Minibinder variants against a bacterial four helix bundle protein

The target is a bacterial four helix bundle protein: MFKGPEKSRIVQLADTLADKIWDEVIKWDYFAKNTLGMQIVDAADSIGANIVESLGRFHIREQIRFLHISRGSLWETKRWLNRALRRKLLATKKFEELTGIVENLAPQLNAFITKKHNDGV

The starting binder is: DKLIDELLNYFFAVIENMMSGGDYEEYAEKLYEVAKKIDPKLAELVKKVREKASKVSYEEDEDKMQDIALDFAKEFFDRFLELQ

Co-folded model of the target and the binder:
Amino acid sequence: MFKGPEKSRIVQLADTLADKIWDEVIKWDYFAKNTLGMQIVDAADSIGANIVESLGRFHIREQIRFLHISRGSLWETKRWLNRALRRKLLATKKFEELTGIVENLAPQLNAFITKKHNDGV
Amino acid sequence: DKLIDELLNYFFAVIENMMSGGDYEEYAEKLYEVAKKIDPKLAELVKKVREKASKVSYEEDEDKMQDIALDFAKEFFDRFLELQ
């Protein structure tokens, strides 16, 4: 089976979020970049990467496993965004923009997991 | 499977609200009732997270509520995968 268009809207949205987070993190001082920055960039990049991995798996159970990993990464990204706001590494407006993307992704990813599970039954 | 759909939807709602400071309790109650029909261990995990979360105010300690949510999410979904 082909990867759907990676290309799929959900992967594009996840990668957009990760790129926007990268654009903020590269502005941070050395200490922040090498502590919280490393955590949030890794979590954010993992969202799309694990969706793509899921699309490449033949067995439905593995597809679901990678989608769950992606959802975990999405929640971790939200946690790190909250922490970045508290530590004054993000302006409130930027925080709202980024968490808005997280909240747009979350229900789509949840629906994708549920559909994969139902199709596998 | 309609029961599994309900389980996953309530599970997602609980975590999202715990992570964002929203009202999670009504969803947790519904999650518990559905989990009981599927697996007693899943139901136990929900009961435990409700107890832990009830002792924490998101407004006073966001990190603690979020830690509780993430630990629960991992434990719950790990158990769910074992049943698959």

All structures and binding changes described here are computed predictions, not experimental observations.

Are the binder substitutions M19I, S20A and F77Y, taken together, good or bad for binding?

Prediction: Bad, compared with the starting design. There, M19 and S20 in the binder's first helix only graze the target, while F77 in its fourth helix rests against target I64 and H68. The variant has no reliable bound structure, and no single substitution can be blamed.

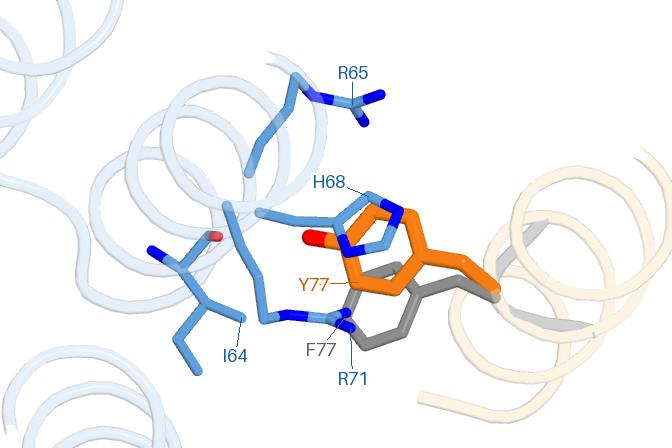
F77Y, with the variant laid onto the earlier pose, shows the old side chain in gray, the new in orange, and target I64, R65, H68 and R71 in blue. Here and below, any dashes link polar atoms that lie close in one sampled model; the text counts only contacts that most of the models share.

Would the E16L variant be expected to bind better or worse than the starting design?

Prediction: Worse. Binder E16, in the first helix, lies at the fringe of target W75 and K78. Leucine removes a negative charge near that lysine, which may explain the loss, although the variant's placement is uncertain.

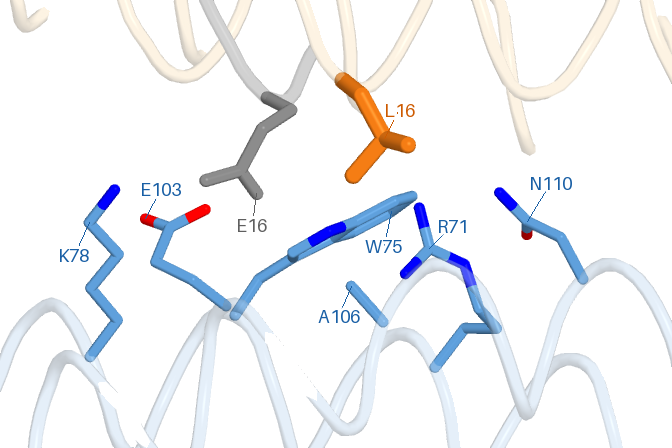
E16L is shown with target residues including R71, W75 and K78.

Does the I4L variant retain less predicted affinity than the starting design?

Prediction: No, about the same. Both side chains lean on target H117 from the binder's first helix, and their similar size and hydrophobicity seem to make them interchangeable here. The binder keeps I4.

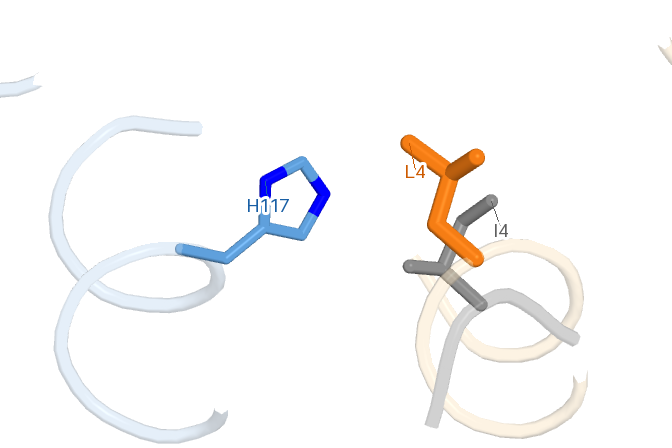
I4L is shown beside target H117.

Claim: the variant with D5H and Q84Y is a better binder than the starting design. Agree or disagree?

Prediction: Disagree; it is expected to bind worse. Originally, binder D5 in the first helix hydrogen bonds to target N118, and the binder's terminal Q84 to target H117. Bulkier rings may be unable to reproduce those bonds, but the new contacts cannot be established.

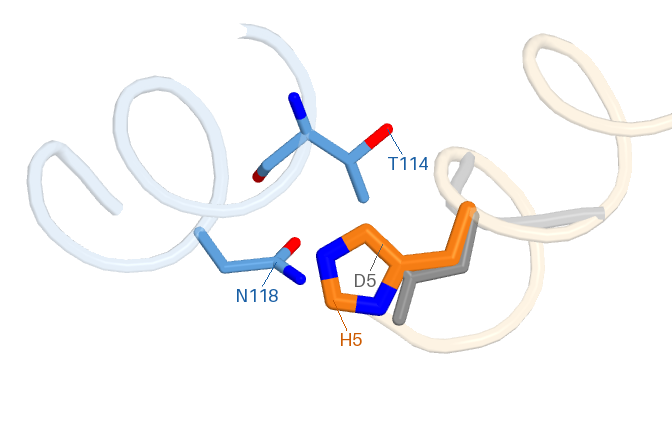
D5H is laid onto the earlier pose near target T114 and N118.

Which is modelled to bind more tightly, the variant with L8S, F12Y and E62Y or the starting design?

Prediction: The starting design. Its L8 brushes target T114, its F12 nestles against target W75, N110 and I113, and its E62, in the fourth helix, forms a salt bridge with target R86. The variant makes two hydrophobic positions more polar and removes that charge. Without a dependable pose, which change matters is unclear.

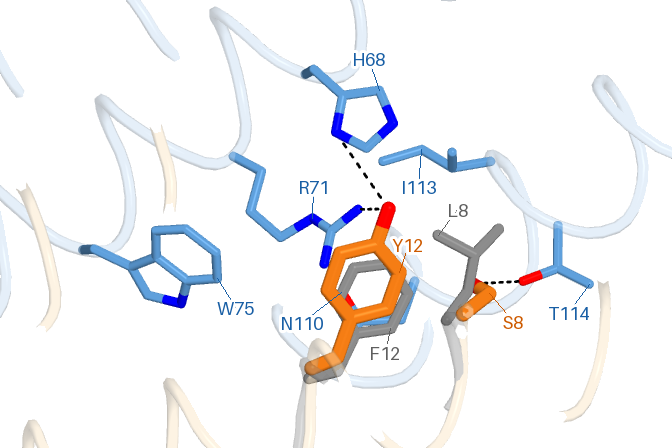
F12Y and L8S are shown with target residues including W75, N110, I113 and T114.

Do L8Y and F77N together improve the fit to the target?

Prediction: No, computed binding worsens relative to the start. Tyrosine adds bulk where binder L8 just reaches target T114, and asparagine removes the ring that meets target I64 and H68. Either could contribute, and the variant settles into no convincing position.

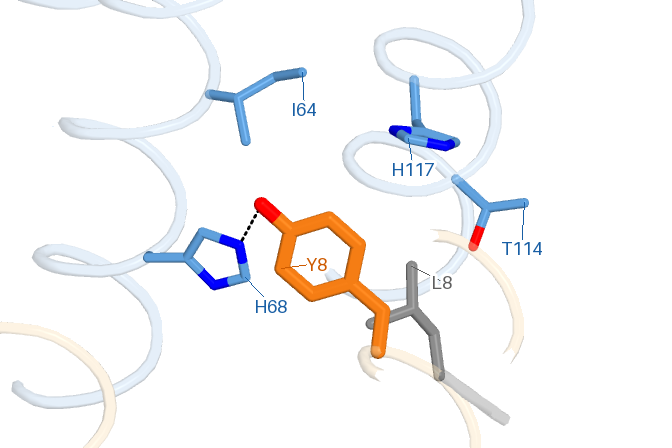
L8Y is shown with target I64, H68, T114 and H117.

Is the pairing of S20T and F77Y good or bad for binding?

Prediction: Bad, so the start remains the best design so far. Threonine adds a methyl group near target K78, and tyrosine adds a hydroxyl to the ring beside target I64 and H68. The resulting contacts are uncertain. Both variants with F77Y fare worse, which casts suspicion on the hydroxyl without isolating it.

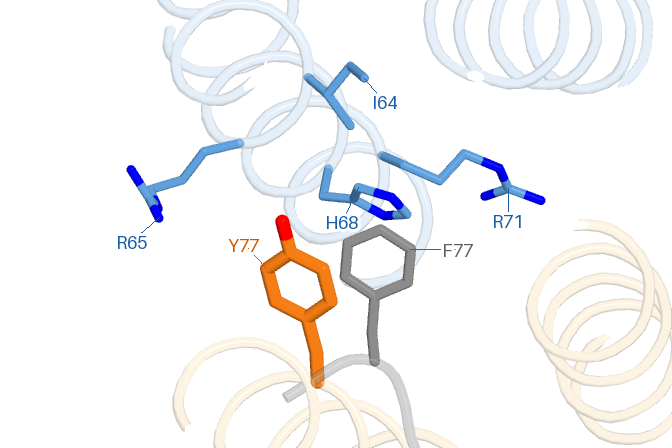
F77Y is shown among target I64, R65, H68 and R71.

Would a variant with D1Q, I4H and F12H be expected to bind better or worse than the start?

Prediction: Worse. Binder D1 hardly reaches target N118, but binder I4 lies against target H117, and binder F12 against target W75, N110 and I113. Histidine makes both packing positions more polar, a possible cost, though there is no trustworthy pose to check this against.

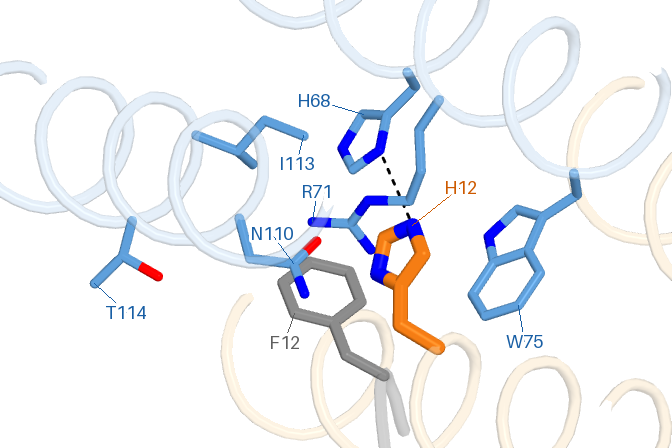
F12H is shown with target residues including W75, N110 and I113.

Does F12N alone leave less predicted affinity than the starting design has?

Prediction: No, about the same, though the variant's bound position is doubtful. Losing the ring that meets target W75, N110 and I113 looks costly, so the contacts do not explain this result. It also cautions against blaming binder position 12 for the earlier losses. F12 stays.

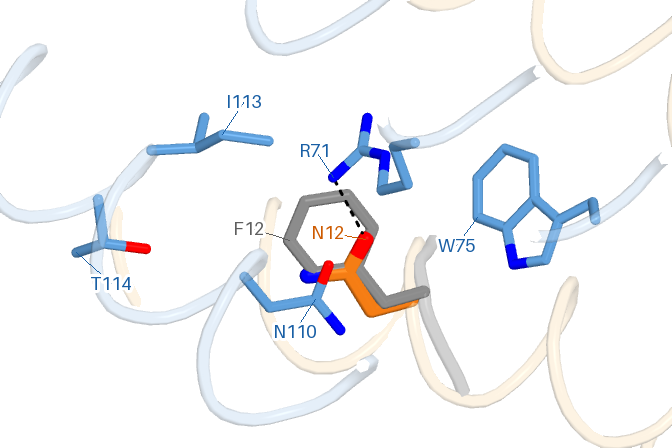
F12N is shown with target R71, W75, N110, I113 and T114.

Claim: the variant with D1S, E16D and L81M is a better binder than the start. Agree or disagree?

Prediction: Agree, it is expected to bind far better. All three original residues make only glancing contact. Now binder S1 forms a backbone hydrogen bond with target N118, and binder D16 makes a salt bridge with target R71 and a hydrogen bond to target W75. M81, in the binder's fourth helix, rests on target I64 and has a backbone hydrogen bond with target R61.

Target H117 also gains binder L8 as a partner while losing binder I4 and Q84. The shorter aspartate may place its charge more suitably than glutamate, but the gain belongs to the three substitutions together. All are carried forward.

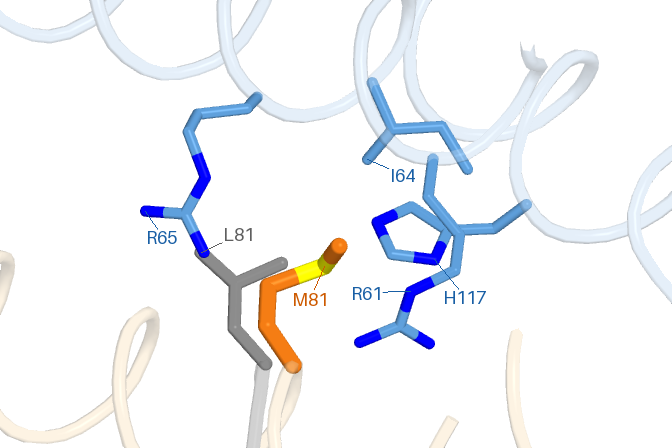
L81M is shown with target R61, I64, R65 and H117.

Which is modelled to bind more tightly, the best design so far or a variant adding I15V and S20D?

Prediction: The variant, and both substitutions are kept. In the binder's first helix, the smaller V15 still sits against target W75, while D20 turns a faint contact with target K78 into a salt bridge. That pairing plausibly outweighs repulsion from nearby target E103, although the valine may also contribute.

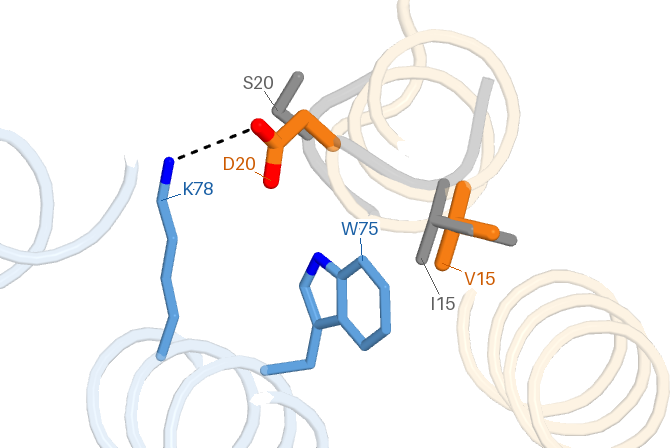
I15V and S20D are shown with target W75 and K78.

Does D63Q improve complementarity at the interface?

Prediction: No, computed binding is worse than for the best design so far. D63, in the binder's fourth helix, forms salt bridges with target R79, R83 and R86, plus a backbone hydrogen bond with R79. Neutral glutamine merely rests against R79, suggesting that this arginine cluster favors a negative charge. D63 stays.

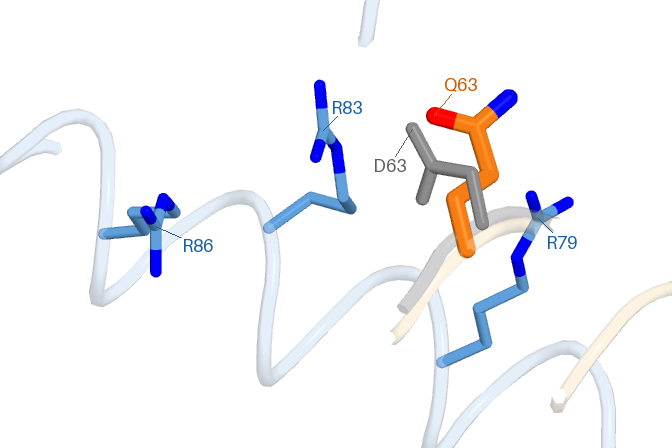
D63Q is shown with target R79, R83 and R86.

Are S1N, F77M and M81D together good or bad for binding?

Prediction: Bad, so the best design so far stands. Binder N1 preserves the backbone hydrogen bond with target N118. Binder F77 meets target R65 and H68 at this stage, whereas M77 keeps only H68. Binder D81 exchanges packing against target R61 and I64 for a hydrogen bond to H68.

Elsewhere, binder I4, L70 and F80 gain contacts, and binder L8 loses target T114. Putting a charge at a hydrophobic packing site may be the cost, but M81D is not tested alone.

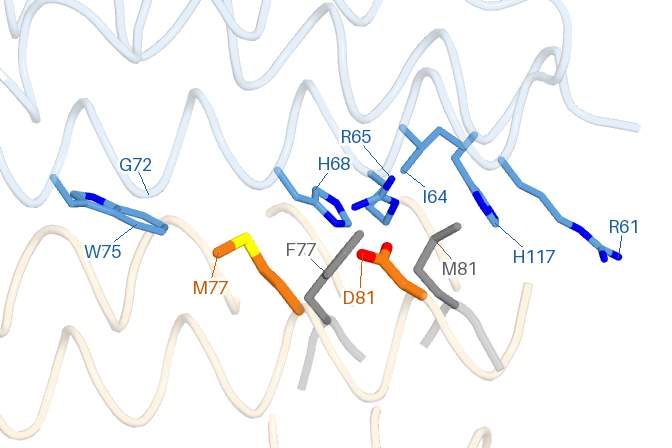
M81D and F77M are shown with target residues including R61, I64, R65 and H68.

Would the M81L variant be expected to bind better or worse than the best design so far?

Prediction: Better, and leucine is carried forward. It keeps methionine's contacts with target R61 and I64 and adds R65. Binder F77 also reaches target R71 and W75, and binder Q84 reaches target I64, so the branched side chain may seat this end of the helix more snugly. Since this restores the starting residue, the earlier large gain probably owes more to D1S, E16D or both.

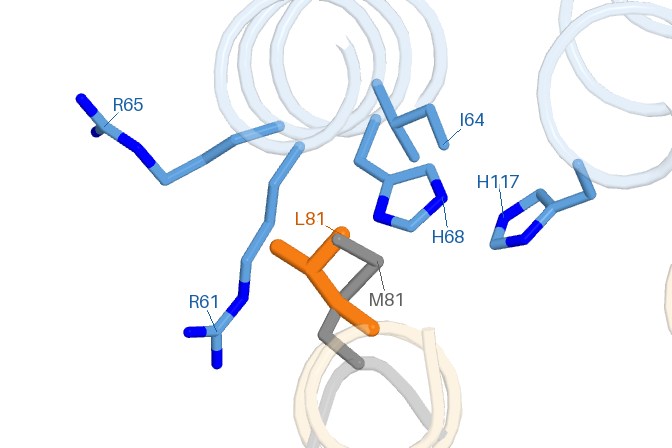
M81L is shown with target R61, I64, R65, H68 and H117.

Does the D67T variant retain less predicted affinity than the best design so far?

Prediction: No, about the same. A salt bridge from the binder's fourth helix to target R79 becomes a hydrogen bond. A neutral polar partner may suffice because binder D63 and Q66 also engage that arginine. D67 is retained.

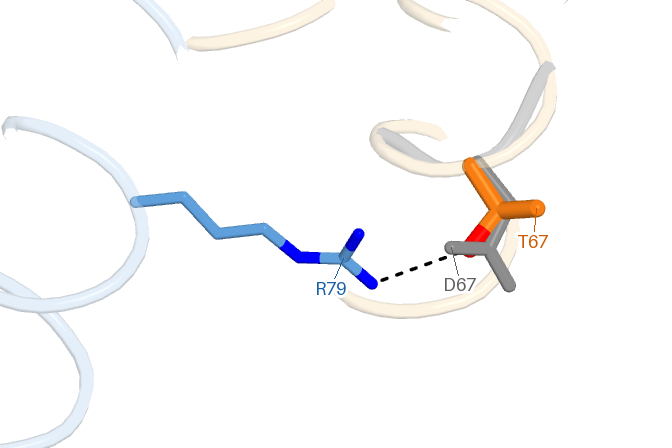
D67T is shown beside target R79.

Claim: the variant with Q66W and F77P is a better binder than the best design so far. Agree or disagree?

Prediction: Disagree; it is about equal and is not carried forward. Binder W66 loses glutamine's hydrogen bond to target R79 but still lies against it and reaches target N82. Binder P77 keeps target H68 while giving up R71, W75 and I113. Binder D63 loses its backbone hydrogen bond, and binder Q84 its contacts with target I64 and H117.

Proline also tends to disrupt helices, so the tie is hard to explain. The tryptophan may compensate, but the two effects cannot be separated.

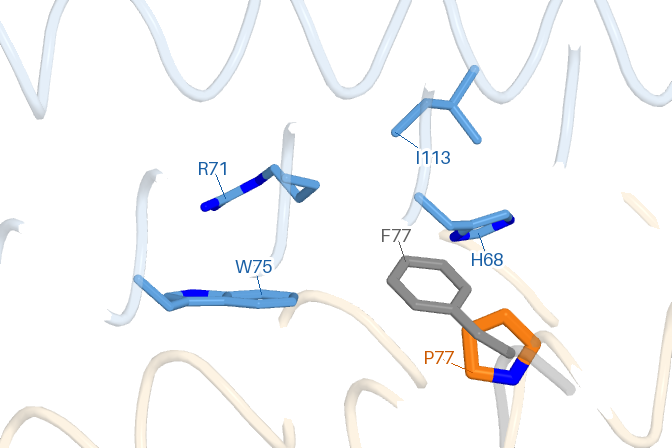
F77P is shown with target H68, R71, W75 and I113.

Which is modelled to bind more tightly, the variant with D16W and Q84M or the best design so far?

Prediction: The best design so far, by a wide margin. Its D16 pairs with target R71 and hydrogen bonds to target W75, while its Q84 touches target I64 and hydrogen bonds to target H117. Bulky tryptophan cannot replace the salt bridge, and methionine is a poor hydrogen bond partner. Either loss could matter, and the variant cannot be placed reliably.

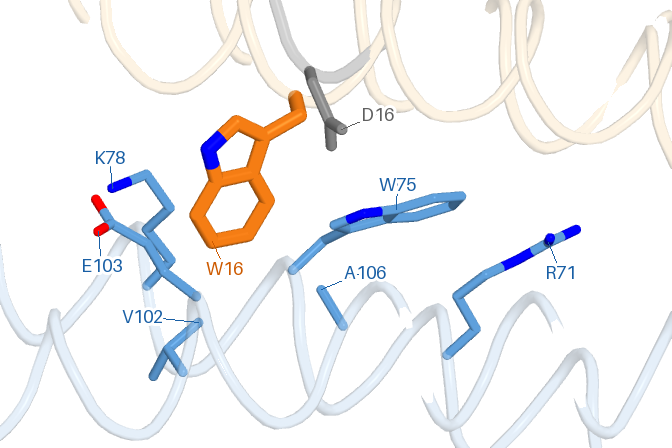
D16W is shown with target residues including R71, W75 and K78.

The best design overall carries D1S, I15V, E16D and S20D, and is predicted to bind far better than the start, with a confidently modelled interface: SKLIDELLNYFFAVVDNMMDGGDYEEYAEKLYEVAKKIDPKLAELVKKVREKASKVSYEEDEDKMQDIALDFAKEFFDRFLELQ

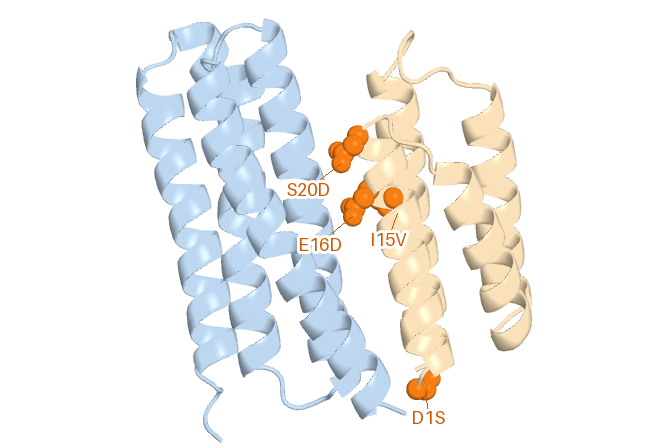
The whole final complex shows the target in pale blue and the binder in pale orange, with side chains that differ from the start as orange spheres.

What does this target want from a binder?

The predictions favor acidic side chains facing its basic residues: binder D16 at target R71, binder D20 at target K78, and binder E62 and D63 at the target's R79, R83 and R86 cluster. The evidence for charge is clearest at binder position 63, whereas position 67 accepts threonine.

They also favor hydrophobic packing. Binder F11, F12, V15, M19, L70, A73 and F77 surround target W75, and leucine outperforms methionine at binder position 81, against target R61, I64 and R65. Near target H117 and N118, binder I4, L8 and F80 add packing, while binder S1, D5 and Q84 supply hydrogen bonds.

On the binder, the predictions argue against neutralizing D63 or putting a hydrophobic residue at position 16, and more tentatively against aspartate at 81. Phenylalanine is a reasonable choice at 12 and 77, though neither appears indispensable, since each is replaced in a variant that fares about the same.